Designing a minibinder against an HK97 gp10 family phage protein

How can a small protein cover a surface that mixes hydrophobic helix faces, an exposed strand edge and charged side chains? It must bury nonpolar atoms while finding partners for polar groups that lose their water. This site, on an HK97 gp10 family phage protein from Bacillales, poses that problem to a 75-residue minibinder. None of these designs has been made or assayed, so structures and outcomes alike are computed.

Target sequence: MSTEIDYSGLDRQFLELAARTKSGGKKAAKAGAQIVADKLKENTPYDPDTEKHLIDDVEISRVNDLGEYQVHFGKDTAWRSKFVNDGTINQPAQHFAEKTEAEARGEVTEEMQKVIEKELNGL

Starting binder: MPLPFYFDLLFVYGPGPDDPDDPDDYDGYDPYQPHFDFSLDADPDAARRRRERRIRRYRRRGFRVRAYRFVYVID

The binder's second strand pairs with a target strand, while its first and third strands lie against target helices. Each mutant is built from and compared with the parent, meaning the best design so far. Mutations are always in the binder, and target residues are identified as such.

1. What happens on changing His35 to Val and Arg66 to Asp? The mutant scores below the parent and has no reliable pose. In the parent, second-strand His35 rests on target Gln70 and His72, and third-strand Arg66 forms a salt bridge with target Glu101. Aspartate would turn that attraction into repulsion, though either mutation could be responsible.

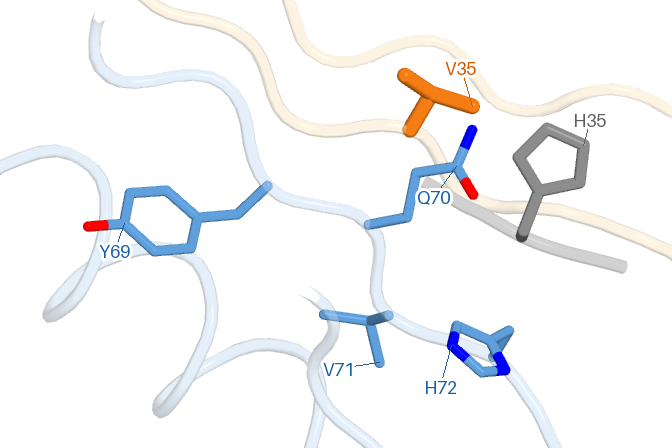
His35 to Val overlaid on the parent's pose near target Gln70 and His72, with the old side chain gray, the new one orange and target residues blue. Dashes in these pictures mark polar contacts in a single prediction; the text follows the consensus of the predictions, so the two can differ.

2. Does Ile74 to Gln, in the third strand, make a difference? It is predicted to be harmless but no improvement, so the parent stays. Isoleucine packs against target Ile116 and Leu120, whereas glutamine only grazes the latter. Contacts elsewhere are both gained and lost, and this hydrophobic contact near the chain's end appears dispensable.

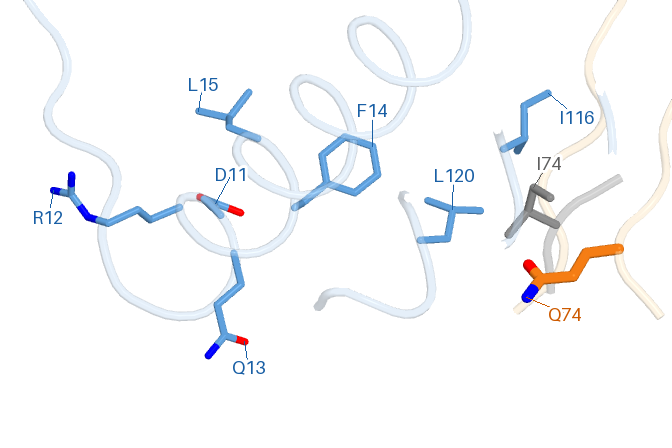
Ile74 to Gln, with target Phe14, Ile116 and Leu120.

3. How does Ala67 to Met fare alongside Tyr68 to Val? The pair is predicted to diminish binding. Ala67 has no stable target contact, but its third-strand neighbor Tyr68 hydrogen-bonds to target Glu101 and lies against target Arg105. Valine lacks both the reach and the hydroxyl, a plausible cause, although the mutant cannot be placed with confidence.

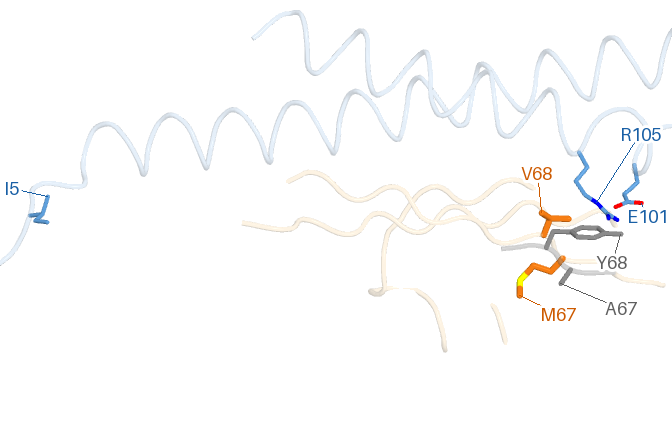
Tyr68 to Val and Ala67 to Met, with target Glu101 and Arg105.

4. What of Phe38 to Leu with Tyr68 to Arg? This is a poorer predicted binder. The pose shifts, and second-strand Leu38 keeps the ring's contacts with target Gly32 and Ala33 but loses target Val36. Arg68 forms a salt bridge with target Glu101, yet also approaches the positive target Arg105. Lost packing and repulsion may both contribute.

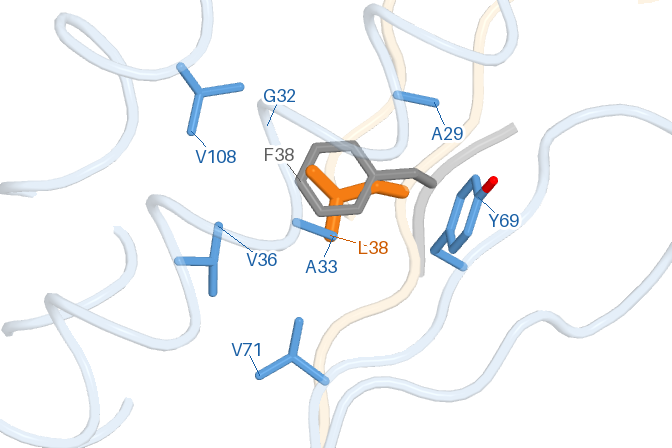
Phe38 to Leu, with target Gly32, Ala33 and Val36.

5. What follows from Phe7 to Asp and Gln33 to Ser? By the model, this mutant is less likely to bind, and its placement is uncertain. Loop residue Gln33 only skims the target, while first-strand Phe7 covers target Gly25, Ala28, Ala29, Met112 and Ile116. Burying a carboxylate on that nonpolar patch is probably the greater cost.

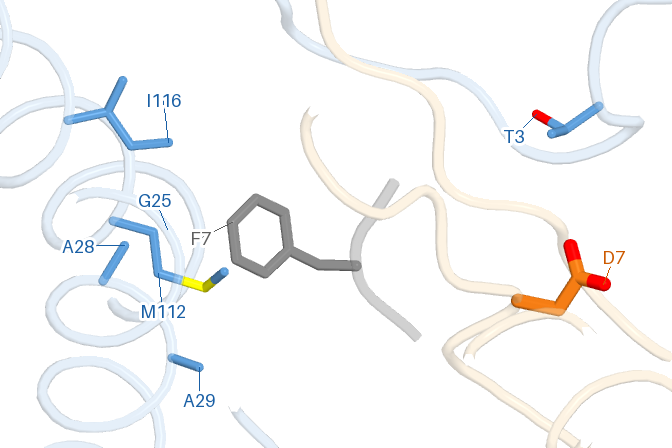
Phe7 to Asp overlaid on the parent's pose, with target Ala28, Ala29, Met112 and Ile116.

6. How does Phe38 to Leu do when paired with Ala42 to Leu? The mutant scores above the parent and replaces it. In a shifted pose, Leu38 trades target Val36 for target Ala29 and Met112, keeping its backbone hydrogen bond to target Tyr69. Loop residue Leu42 reaches target Thr21, where alanine had no lasting contact, and binder Leu40 gains a backbone hydrogen bond to target Gly67. Added packing and longer strand pairing may explain the gain, but Leu38 also appears in mutant 4 and cannot take the credit alone.

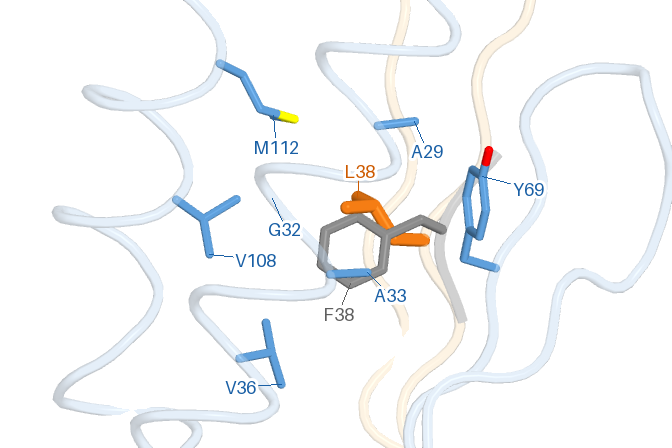
Phe38 to Leu, with target Ala29, Gly32, Ala33 and Met112.

7. What do Leu38 to Tyr and Arg66 to Val do to this new parent? They are predicted to be very harmful, and no dependable pose emerges. Tyrosine would bring a hydroxyl into leucine's nonpolar seat, while valine cannot keep the salt bridge to target Glu101. The two costs cannot be separated here.

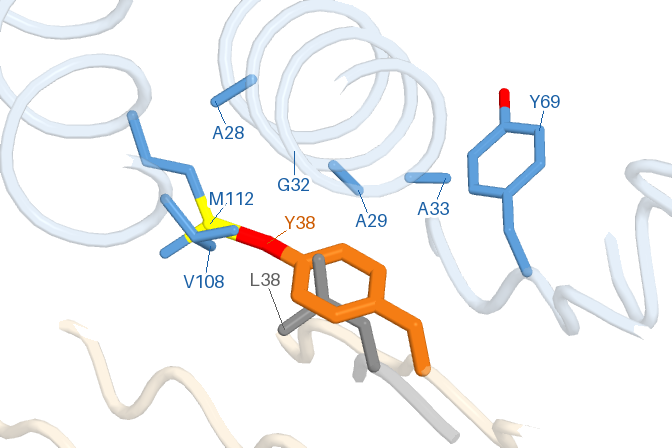
Leu38 to Tyr, with target Ala29, Ala33 and Met112.

8. Where do Phe7 to Glu and Phe36 to Gln leave the design? It scores far below the parent, with no trustworthy pose. Second-strand Phe36 normally nestles among target Val36, Leu40, Val71, Ala97 and Thr100, and Phe7 covers the patch around target Met112. Polar replacements would presumably shed water at both sites with little in return.

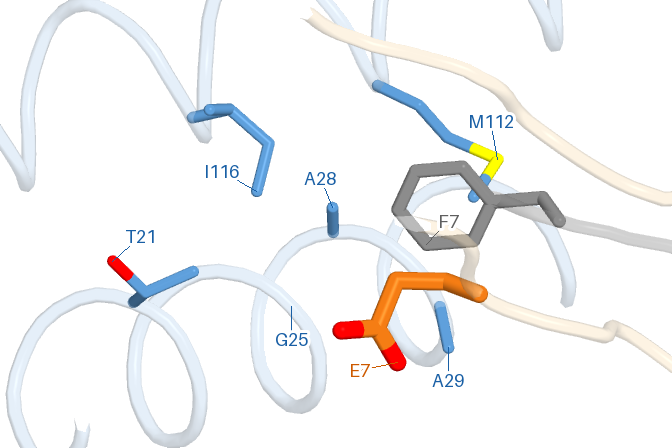
Phe7 to Glu, with target Ala28, Met112 and Ile116.

9. What does Leu38 to Gly do alone? It is predicted to diminish binding sharply, and the model finds no convincing pose. Glycine could still offer a backbone hydrogen bond to target Tyr69, but has no side chain to set against target Ala29, Gly32, Ala33 and Met112. This position clearly matters to the prediction, probably because glycine leaves a cavity and loosens the strand.

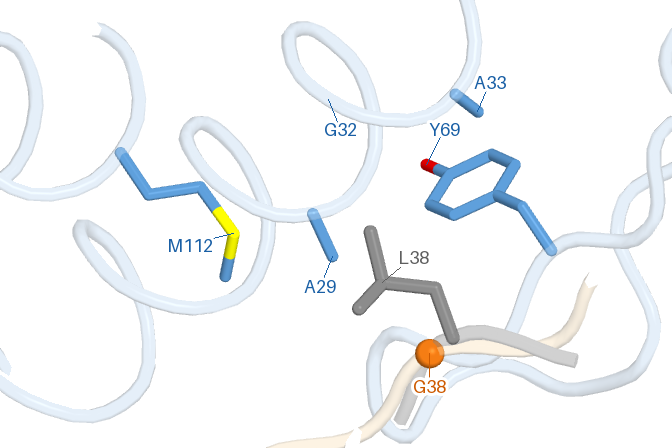
Leu38 to Gly, with target Ala29, Ala33, Tyr69 and Met112.

10. How do Phe5 to Pro and Leu38 to Phe work together? They give a much poorer predicted binder. The pose moves, and proline loses the first-strand contacts of Phe5 with target Thr21, Gly25, Ile116 and Leu120. Phe38 retains only target Ala29 and loses the backbone bond to target Tyr69. Since Phe38 fits in the starting design, suspicion falls on proline, which tends to disrupt strands.

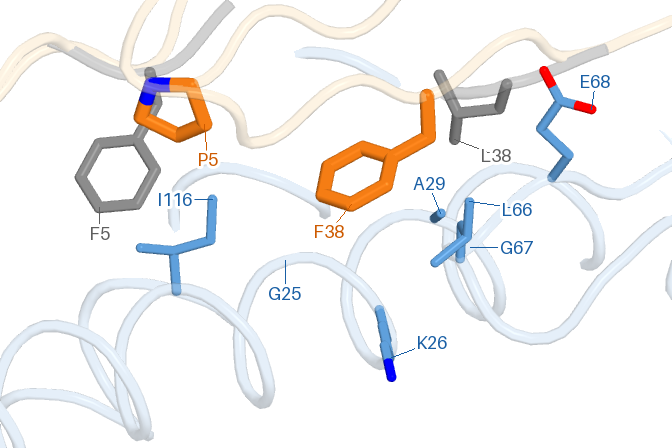
Leu38 to Phe and Phe5 to Pro, with the parent overlaid on the new pose near target Gly25, Ala29 and Ile116.

11. What about Phe5 to Ser with Gln33 to Met? The model rates this mutant far less likely to bind and cannot place it reliably. Serine is too small and polar to replace the ring against target Ile116 and Leu120. Gln33 contributes a backbone hydrogen bond to target Ser81, which methionine could in principle keep, so losing Phe5 is the likelier cause.

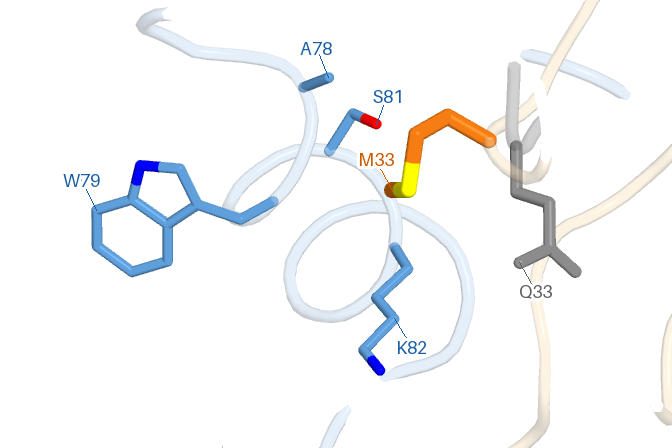
Gln33 to Met, with target Ala78, Ser81 and Lys82.

12. What is the effect of Pro34 to Val and Tyr68 to Arg? Together they are predicted to be harmful. In the loop, valine keeps proline's contact with target Ala97 and exchanges target Ser81 for Phe73. Arg68 again pairs with target Glu101 close to target Arg105, and binder Phe5 and Phe7 lose some packing. As in mutant 4, the neighboring positive charge may offset the salt bridge.

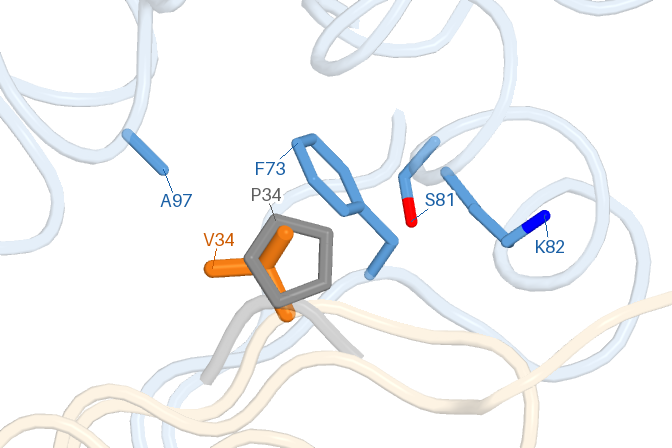
Pro34 to Val, with target Phe73, Ser81 and Ala97.

13. How does the design respond to Tyr32 to Phe and Tyr58 to His? It scores below the parent. Loop residue 32 moves from target His72 to Lys82, and helix residue 58 loses a faint contact with target Gln70. Binder Tyr13 also loses its hydrogen bond to the backbone of target Ala97. These small changes offer no clear explanation.

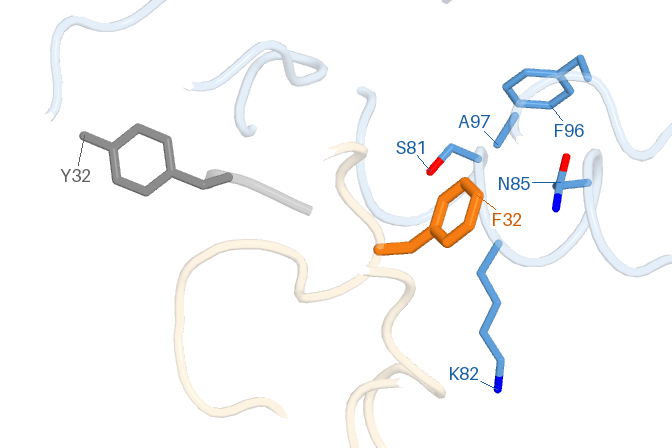
Tyr32 to Phe, with the parent overlaid on the new pose near target Ser81, Lys82 and Asn85.

14. What comes of Gly14 to Pro, in the loop after the first strand? It is predicted to boost binding and is carried forward. Glycine brushes target Asp86, and proline only brushes target Lys82 and Asp86. Elsewhere, binder Gln33 gives up target Ser81 to pack against target His72 and Phe73 and hydrogen-bond to the latter's backbone. Proline may therefore act indirectly, by stiffening the loop.

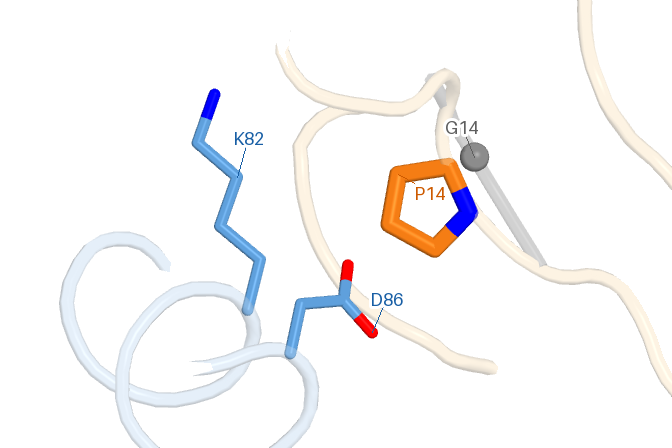
Gly14 to Pro, with target Lys82 and Asp86.

15. What results from Gln33 to Glu and Arg66 to Asp? The mutant is a far poorer predicted binder, without a credible pose. Glutamate lacks the amide donor that glutamine can offer the backbone of target Phe73, and aspartate would face the like-charged target Glu101. Each mutant replacing Arg66 has scored lower, though always with a second mutation present.

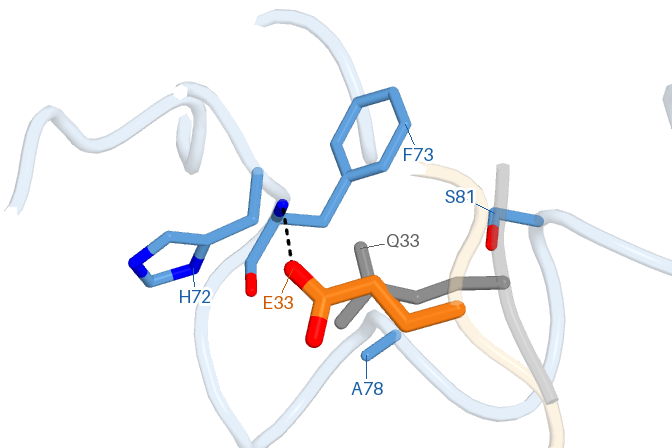
Gln33 to Glu, with target His72, Phe73 and Ala78.

16. How does a mutant with Asp30 to Leu and Tyr68 to Lys compare? It is less likely to bind, by the model. Loop residue 30 leaves target Ala78 and scarcely reaches target Gln70. Lys68 loses tyrosine's hydrogen bond to target Glu101 and lies against target Arg105, again suggesting that a positive charge suits this spot poorly.

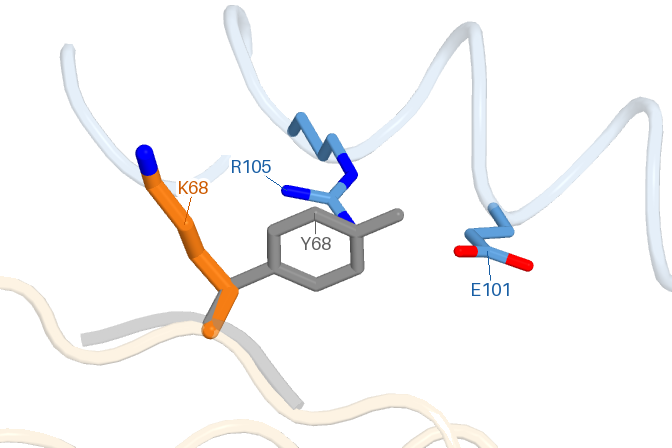
Tyr68 to Lys, with target Glu101 and Arg105.

17. What happens with Tyr29 to Trp and Leu40 to Phe? The pair is predicted to be helpful, and both are kept. In the loop, Trp29 preserves tyrosine's packing against target Gln70, adds a hydrogen bond to it and reaches target His72. Second-strand Phe40, like leucine, lies on target Gly25 and Lys26, and it keeps the backbone bond to target Gly67 while no longer packing there. The new contacts point to tryptophan, but neither mutation is tested alone.

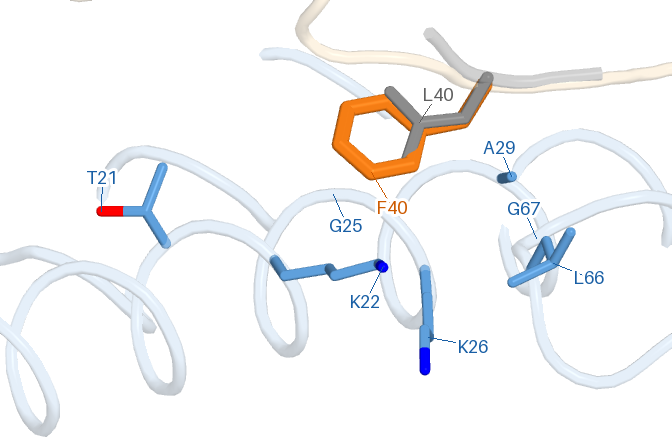
Leu40 to Phe, with target Gly25, Lys26 and Gly67.

The best design in the series is mutant 17, which scores far above the start. It carries Gly14 to Pro, Tyr29 to Trp, Phe38 to Leu, Leu40 to Phe and Ala42 to Leu.

Final binder: MPLPFYFDLLFVYPPGPDDPDDPDDYDGWDPYQPHFDLSFDLDPDAARRRRERRIRRYRRRGFRVRAYRFVYVID

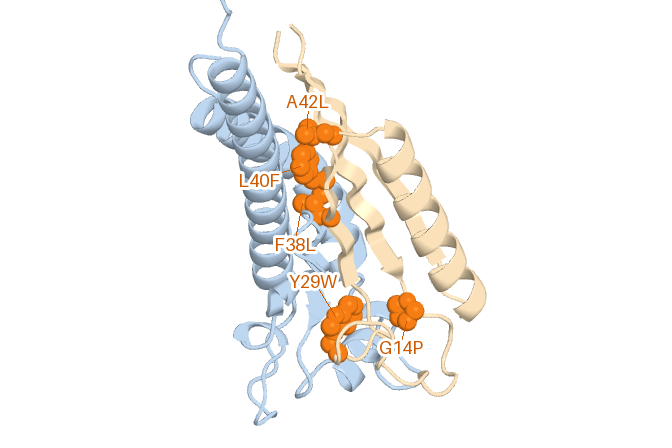
The final complex, with the target pale blue, the binder pale orange and side chains that differ from the start as orange spheres.

The predictions favor a hydrophobic center held in register by strand pairing. Binder Phe36, Leu38 and Phe40 make backbone hydrogen bonds to target Val71, Tyr69 and Gly67, while their side chains join Phe5 and Phe7 against the target helices. The evidence for a substantial nonpolar side chain is most direct at position 38; at positions 5, 7 and 36 it rests on paired mutations.

Around that center, the predictions favor matched polar partners: Arg66 and a neutral Tyr68 at target Glu101, and an amide at position 33 for the backbone of target Phe73. Binder Arg50 and Arg54 form salt bridges with target Glu68, though their contribution is untested. Proline at loop position 14 is favored, as are Leu42 and Trp29 in their respective combinations, and position 74 tolerates glutamine. The changes to avoid, by the model, are polar replacements for the central phenylalanines, proline at 5, glycine at 38, acids at 33 or 66, and a positive charge at 68 beside target Arg105.